The binder covers a surface of [ribosomal protein bS18]-alanine N-acetyltransferase from Bacillota that combines an acidic helix, strands bearing aromatic and aliphatic side chains, and the loops around them. The binder is a 126-residue nanobody. All structures and all effects on binding described here are computed, and none is measured.

Target sequence: MTVNMRLMREEDLDAVAEIEKLSFPTPWSRDIYKEELTENKFAHYYVIENNQGVVGFIGAWIIFDEIQVTNFAVLPSERTRGYGHMLFQYLINKALLKGGRLMSLEVRESNVAAQKLYQSFGLKKAGIRKRYYTDNNEDAIVMWVEL

Starting nanobody: QVQLVESGGGSVQAGGSLRLSCAASGNTSSIRLMGWFRQAPGKEREGVAALYIVIGRTYYADSVKGRFTVSLDNAKNTVYLQMNSLKPEDTALYYCAARTMYSRFGELDEQYYDYWGQGTQVTVSA

Residues are numbered sequentially along each chain, without an antibody numbering scheme. Each trial alters the baseline, the best design up to that point, and every change is made in the binder.

Trial 1 makes the change R32L in CDR1, where Arg32 forms a salt bridge with target Glu66. The variant is predicted to be a weaker binder than the baseline and is set aside. The model cannot place it reliably, so its contacts are unknown. Leucine cannot pair with a carboxylate, which makes loss of the salt bridge a likely cause.

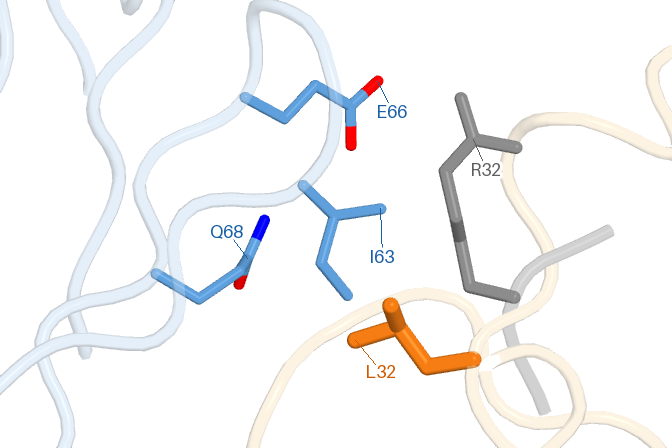
R32L near target Ile63, Glu66 and Gln68, with the old side chain in gray, the new one in orange and target residues in blue. These views use one predicted model apiece and draw its polar contacts as dashes; only those that persist from model to model count as bonds in the text.

Trial 2 combines Y52W/Y102W. Tyr52 in CDR2 rests against target Trp61, and Tyr102 in CDR3 against target Trp61, Ile63 and Gln68. Computed binding holds about steady, and the baseline stays. Trp52 still meets Trp61, while Trp102 leaves it, lies against Ile63, Glu66 and Gln68, and hydrogen-bonds to Glu66. Binder Tyr112 also gains a backbone hydrogen bond to target Arg129. The two changes may each be neutral, or they may cancel.

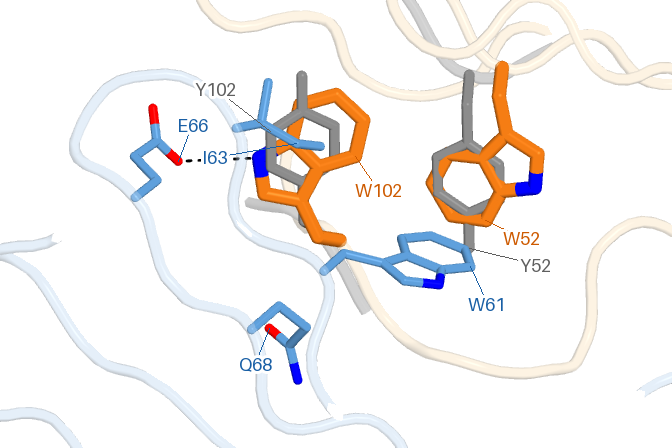
Y52W/Y102W beside target Trp61, Ile63, Glu66 and Gln68.

Trial 3 introduces F105I/Q111H in CDR3. Phe105 contacts target Tyr132, and Gln111 only grazes target Lys130, Arg131 and Tyr132. For the binder carrying both, the modelled association is favored over the baseline, and both are carried forward. Ile105 keeps the Tyr132 contact, while His111 settles against Arg131 and Thr134 and hydrogen-bonds to the Arg131 backbone. Elsewhere, binder Met101 moves from target Val142 to Tyr132, and binder Arg104 trades its salt bridge with target Glu20 for one with Glu36. A firmer grip on the loop around Tyr132 may explain the gain, but neither change can be credited alone.

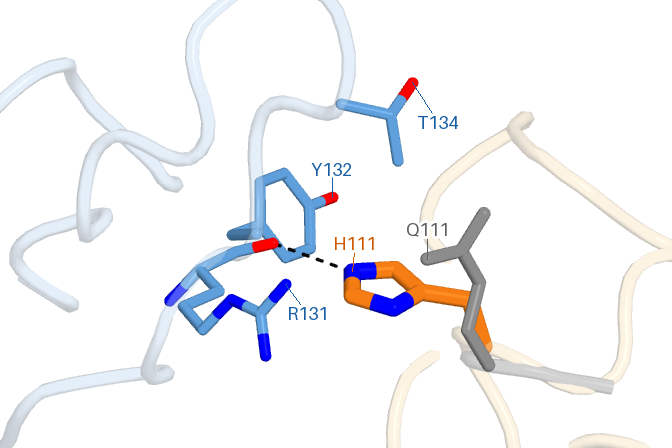
Q111H beside target Arg131, Tyr132 and Thr134, with the old binder laid onto the new pose.

Trial 4 tests Y52E/V54A in CDR2. Tyr52 lies on target Trp61, and Val54 on target Phe42, Ile63 and Phe64. Under these changes the interface is expected to become much weaker, and they are dropped. No dependable pose emerges. Putting a charge beside an indole ring and shortening a nonpolar side chain could both be costly on this hydrophobic patch, though their effects cannot be separated.

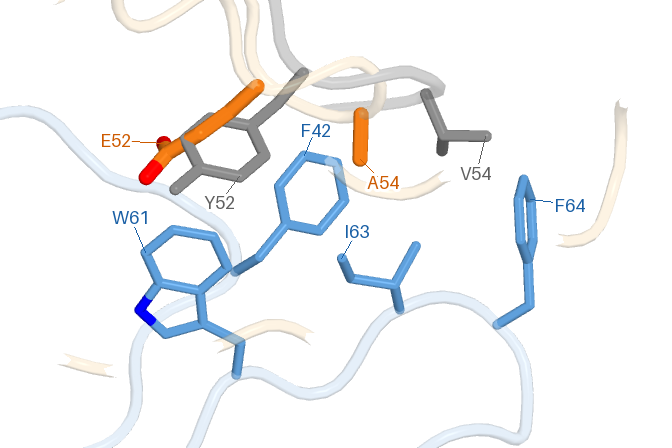
Y52E/V54A beside target Phe42, Trp61, Ile63 and Phe64.

Trial 5 makes the change Y102K. In the current baseline, Tyr102 touches target Trp61, Ile63, Glu66 and Gln68. The variant is predicted to hold the target far more loosely and is not kept. Its placement is uncertain. Although lysine could in principle pair with Glu66, a thin, charged chain is probably a poor substitute for a ring over Trp61 and Ile63.

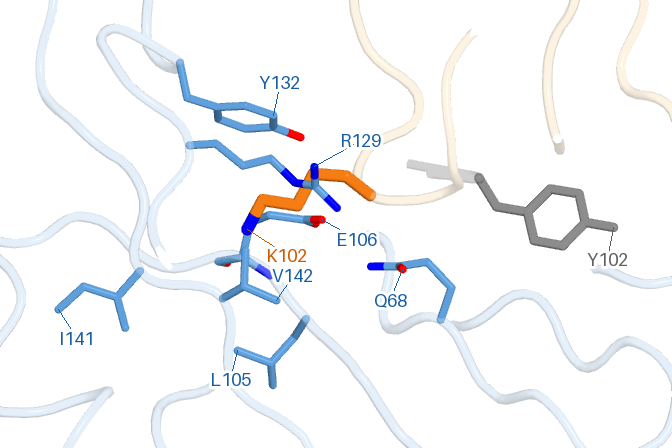
Y102K laid onto the earlier design's pose, with target Gln68, Leu105, Glu106, Arg129, Tyr132, Ile141 and Val142.

Trial 6 applies Y102W alone, replacing the same tyrosine on target Trp61, Ile63, Glu66 and Gln68. This variant is a stronger binder in the prediction and becomes the baseline. Trp102 covers Trp61, Ile63 and Gln68 and hydrogen-bonds to Glu66. The indole plausibly suits the site by offering both a broad nonpolar face and an NH donor. Y52W may therefore have masked a benefit in trial 2, although that trial used a different baseline.

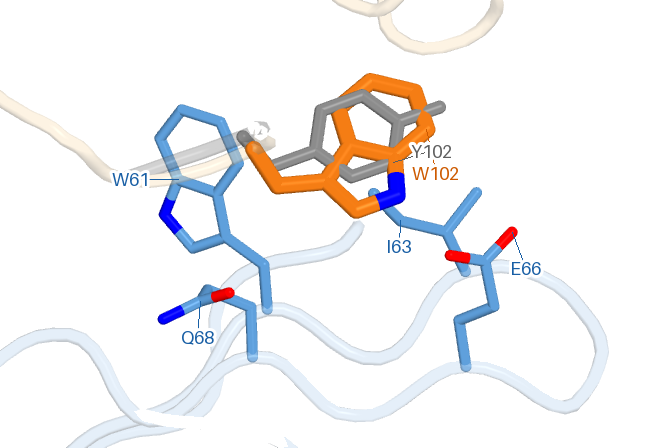
Y102W beside target Trp61, Ile63, Glu66 and Gln68.

Trial 7 pairs M101L/R104H in CDR3. Met101 contacts target Arg129 and Tyr132, while Arg104 lies against target Trp28 and Trp61 and forms salt bridges with Glu35 and Glu36. Computed binding deteriorates, and the baseline is retained. Leu101 reaches only Arg129. His104 keeps the tryptophan contacts and hydrogen-bonds to Asn71 and the Thr70 backbone, but loses the salt bridges. Binder Asp114 gains a salt bridge with target Arg129. The new polar contacts apparently do not repay what is lost, and either change could be responsible.

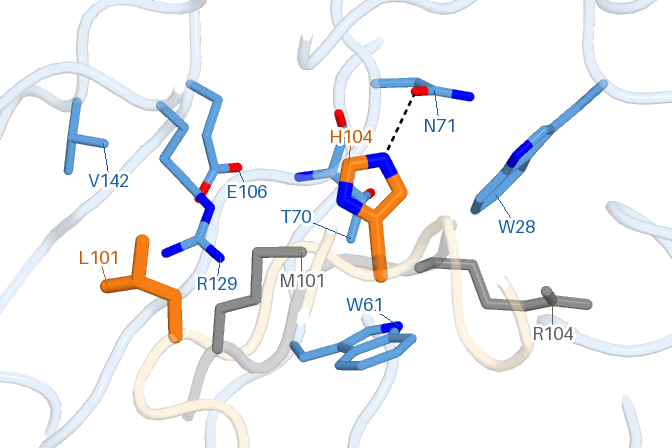
M101L/R104H among target Trp28, Trp61, Thr70, Asn71, Glu106, Arg129 and Val142.

Trial 8 reverses a charge in CDR3 with D109R. Asp109 has no persistent contact with the target. The modelled association is strongly disfavored relative to the baseline, and the change is discarded. The variant has no reliable pose, and direct contacts do not explain the result. Asp109 may help to shape the loop or to balance its charge.

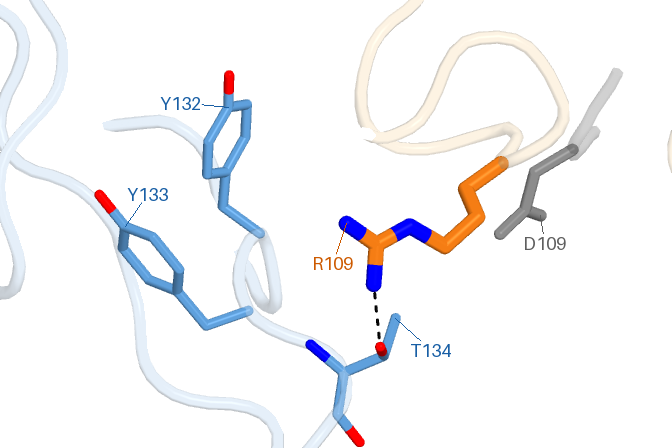
D109R near target Tyr132, Tyr133 and Thr134.

Trial 9 combines R57N/I105W. Arg57 in CDR2 lies along target Glu35, Glu39 and Asn40, with a salt bridge to Glu35, and Ile105 contacts target Tyr132. The interface is expected to weaken greatly, so neither change is kept. Asn57 only brushes Glu39 and Asn40, whereas Trp105 retains Tyr132 and also reaches Thr26. Losing a long, positive side chain at the acidic helix is a plausible cause, but the bulk of Trp105 may contribute.

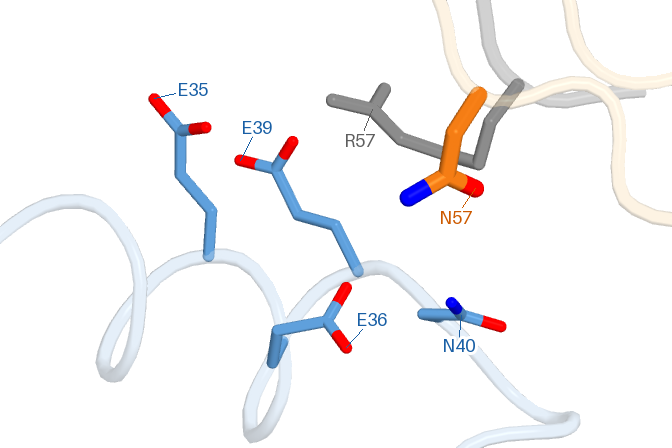
R57N beside target Glu35, Glu36, Glu39 and Asn40.

Trial 10 makes the change R104K, at the arginine that contacts target Trp28 and Trp61 and pairs with Glu35 and Glu36. The variant is predicted to grip the target much more loosely and is set aside. Lys104 still touches Trp28, Glu36 and Trp61, but the salt bridges disappear, as they do with histidine. Positive charge alone thus seems insufficient, and the reach and forked shape of the guanidinium group probably matter.

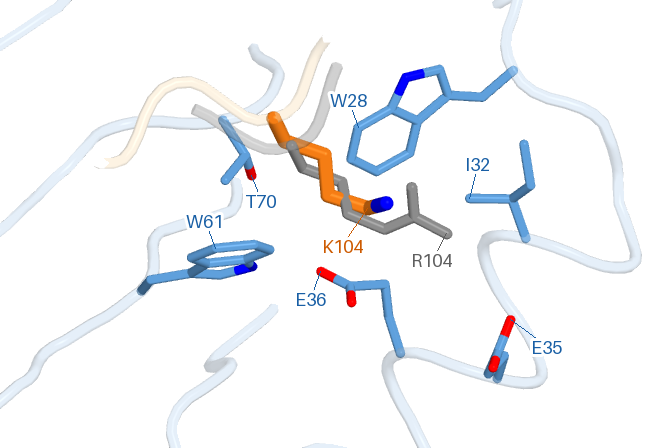
R104K among target Trp28, Ile32, Glu35, Glu36, Trp61 and Thr70.

Trial 11 tests Y112G in CDR3. Tyr112 hydrogen-bonds to the backbone of target Tyr132 and rests against Tyr132 and Thr134. The variant is modelled as a far weaker binder and is dropped. It cannot be positioned with confidence. Glycine removes the whole side chain and may also make CDR3 too flexible.

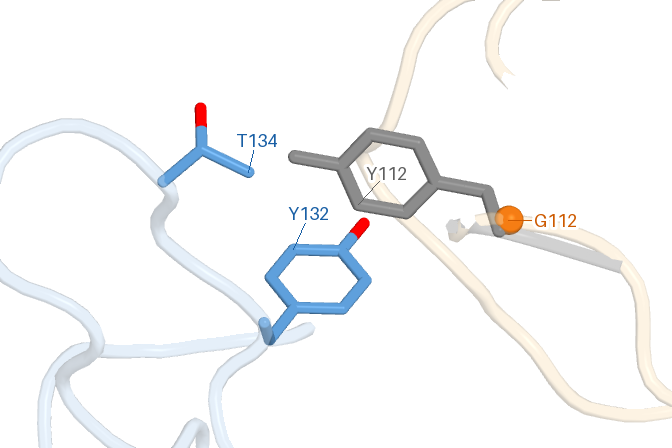
Y112G laid onto the earlier design's pose, with target Tyr132 and Thr134.

Trial 12 places Y112V at the same contact with target Tyr132 and Thr134. Computed binding falls sharply, and Tyr112 stays. The pose is again unresolved. Because valine is far less flexible than glycine, the shared loss of the tyrosine's reach, ring and hydroxyl is the likelier explanation for both results.

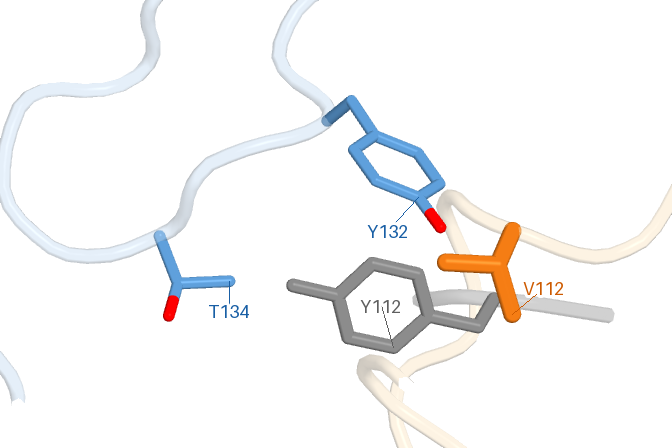
Y112V beside target Tyr132 and Thr134.

Trial 13 introduces Y59H in CDR2, where Tyr59 hydrogen-bonds to target Glu35. The predicted association is much less favorable than the baseline's, and the change is not kept. His59 makes no lasting target contact, and binder Ser103 loses a hydrogen bond to target Glu106. Histidine is probably too short to reach Glu35, and the effect appears to extend into CDR3.

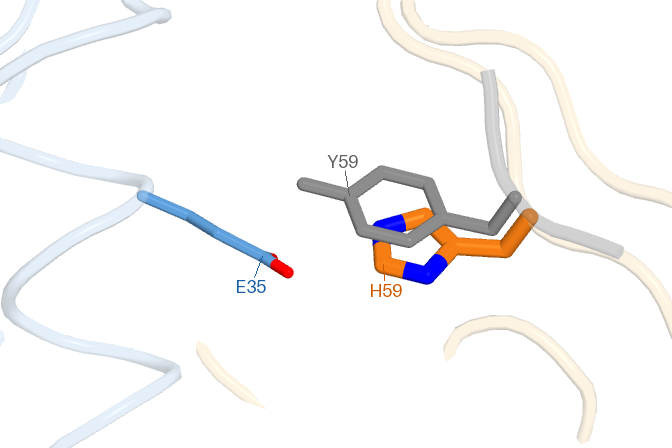
Y59H near target Glu35.

Trial 14 makes the change I55E in CDR2. Ile55 sits against target Phe42, Trp61 and Ile63. The interface is expected to become far weaker, and the baseline stands. The model finds no trustworthy placement. Burying a carboxylate among these nonpolar residues, close to an acidic helix, would likely be unfavorable.

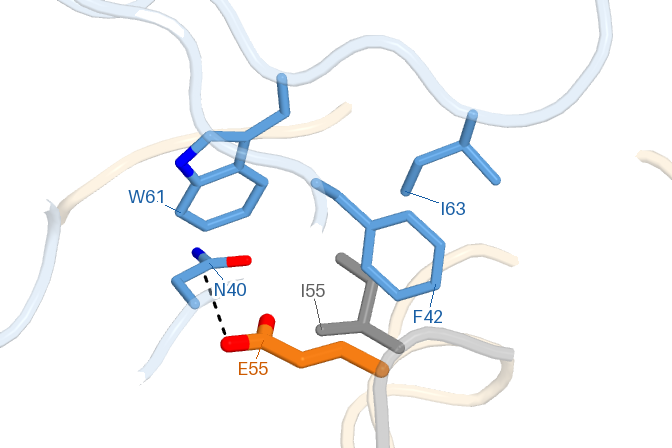
I55E beside target Asn40, Phe42, Trp61 and Ile63.

Trial 15 tests M101Y, replacing the methionine that contacts target Arg129 and Tyr132. The variant is predicted to hold the target far more tightly and becomes the baseline. Tyr101 touches the same residues, so the identity of its partners does not explain the gain. A flat, rigid ring may fit against the guanidinium and phenol groups better than methionine or the shorter leucine does.

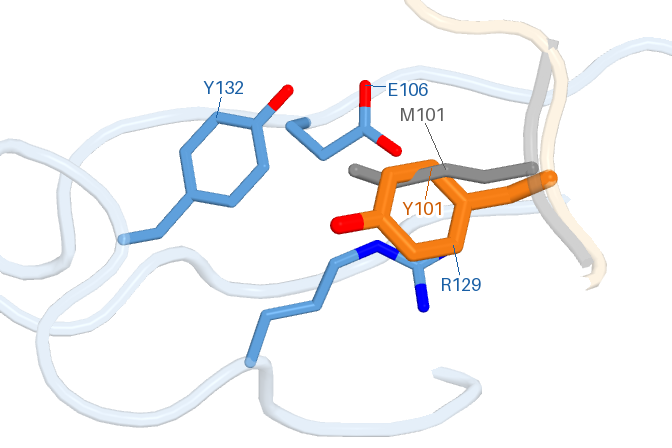
M101Y beside target Glu106, Arg129 and Tyr132.

The best design overall carries M101Y/Y102W/F105I/Q111H, all in CDR3. Its interface is modelled with confidence, and its predicted binding is far better than that of the starting nanobody.

Final nanobody: QVQLVESGGGSVQAGGSLRLSCAASGNTSSIRLMGWFRQAPGKEREGVAALYIVIGRTYYADSVKGRFTVSLDNAKNTVYLQMNSLKPEDTALYYCAARTYWSRIGELDEHYYDYWGQGTQVTVSA

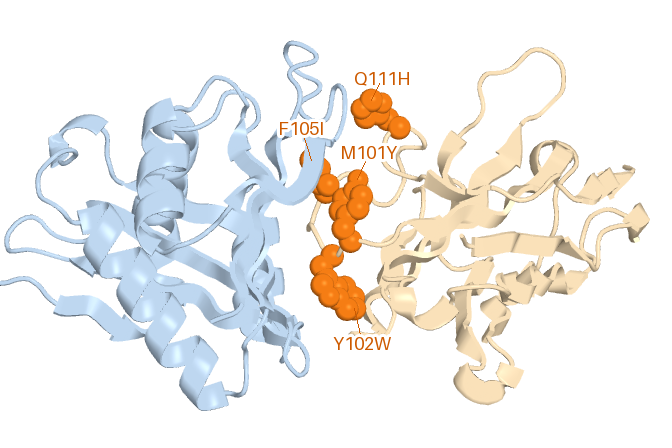
The final complex, with the target in pale blue, the binder in pale orange and side chains that differ from the start as orange spheres.

The predictions favor a binder that covers the target's nonpolar patch of Phe42, Trp61, Ile63 and Phe64 with hydrophobic side chains: Tyr52, Val54, Ile55 and Trp102, the last also donating a hydrogen bond to target Glu66. They favor long side chains toward the target's acidic residues, with binder Arg32 facing Glu66, Arg57 facing Glu35 and Glu39, Tyr59 facing Glu35, and Arg104 facing Glu35 and Glu36. Around target Arg129 to Thr134 they favor tyrosines at binder positions 101 and 112, together with Ile105 and His111, which are supported only as a pair. They disfavor charges on the nonpolar patch, replacements that lose the salt bridges (even lysine at 104), shorter side chains at 59 and 112, and arginine in place of Asp109, despite that residue's lack of a steady target contact.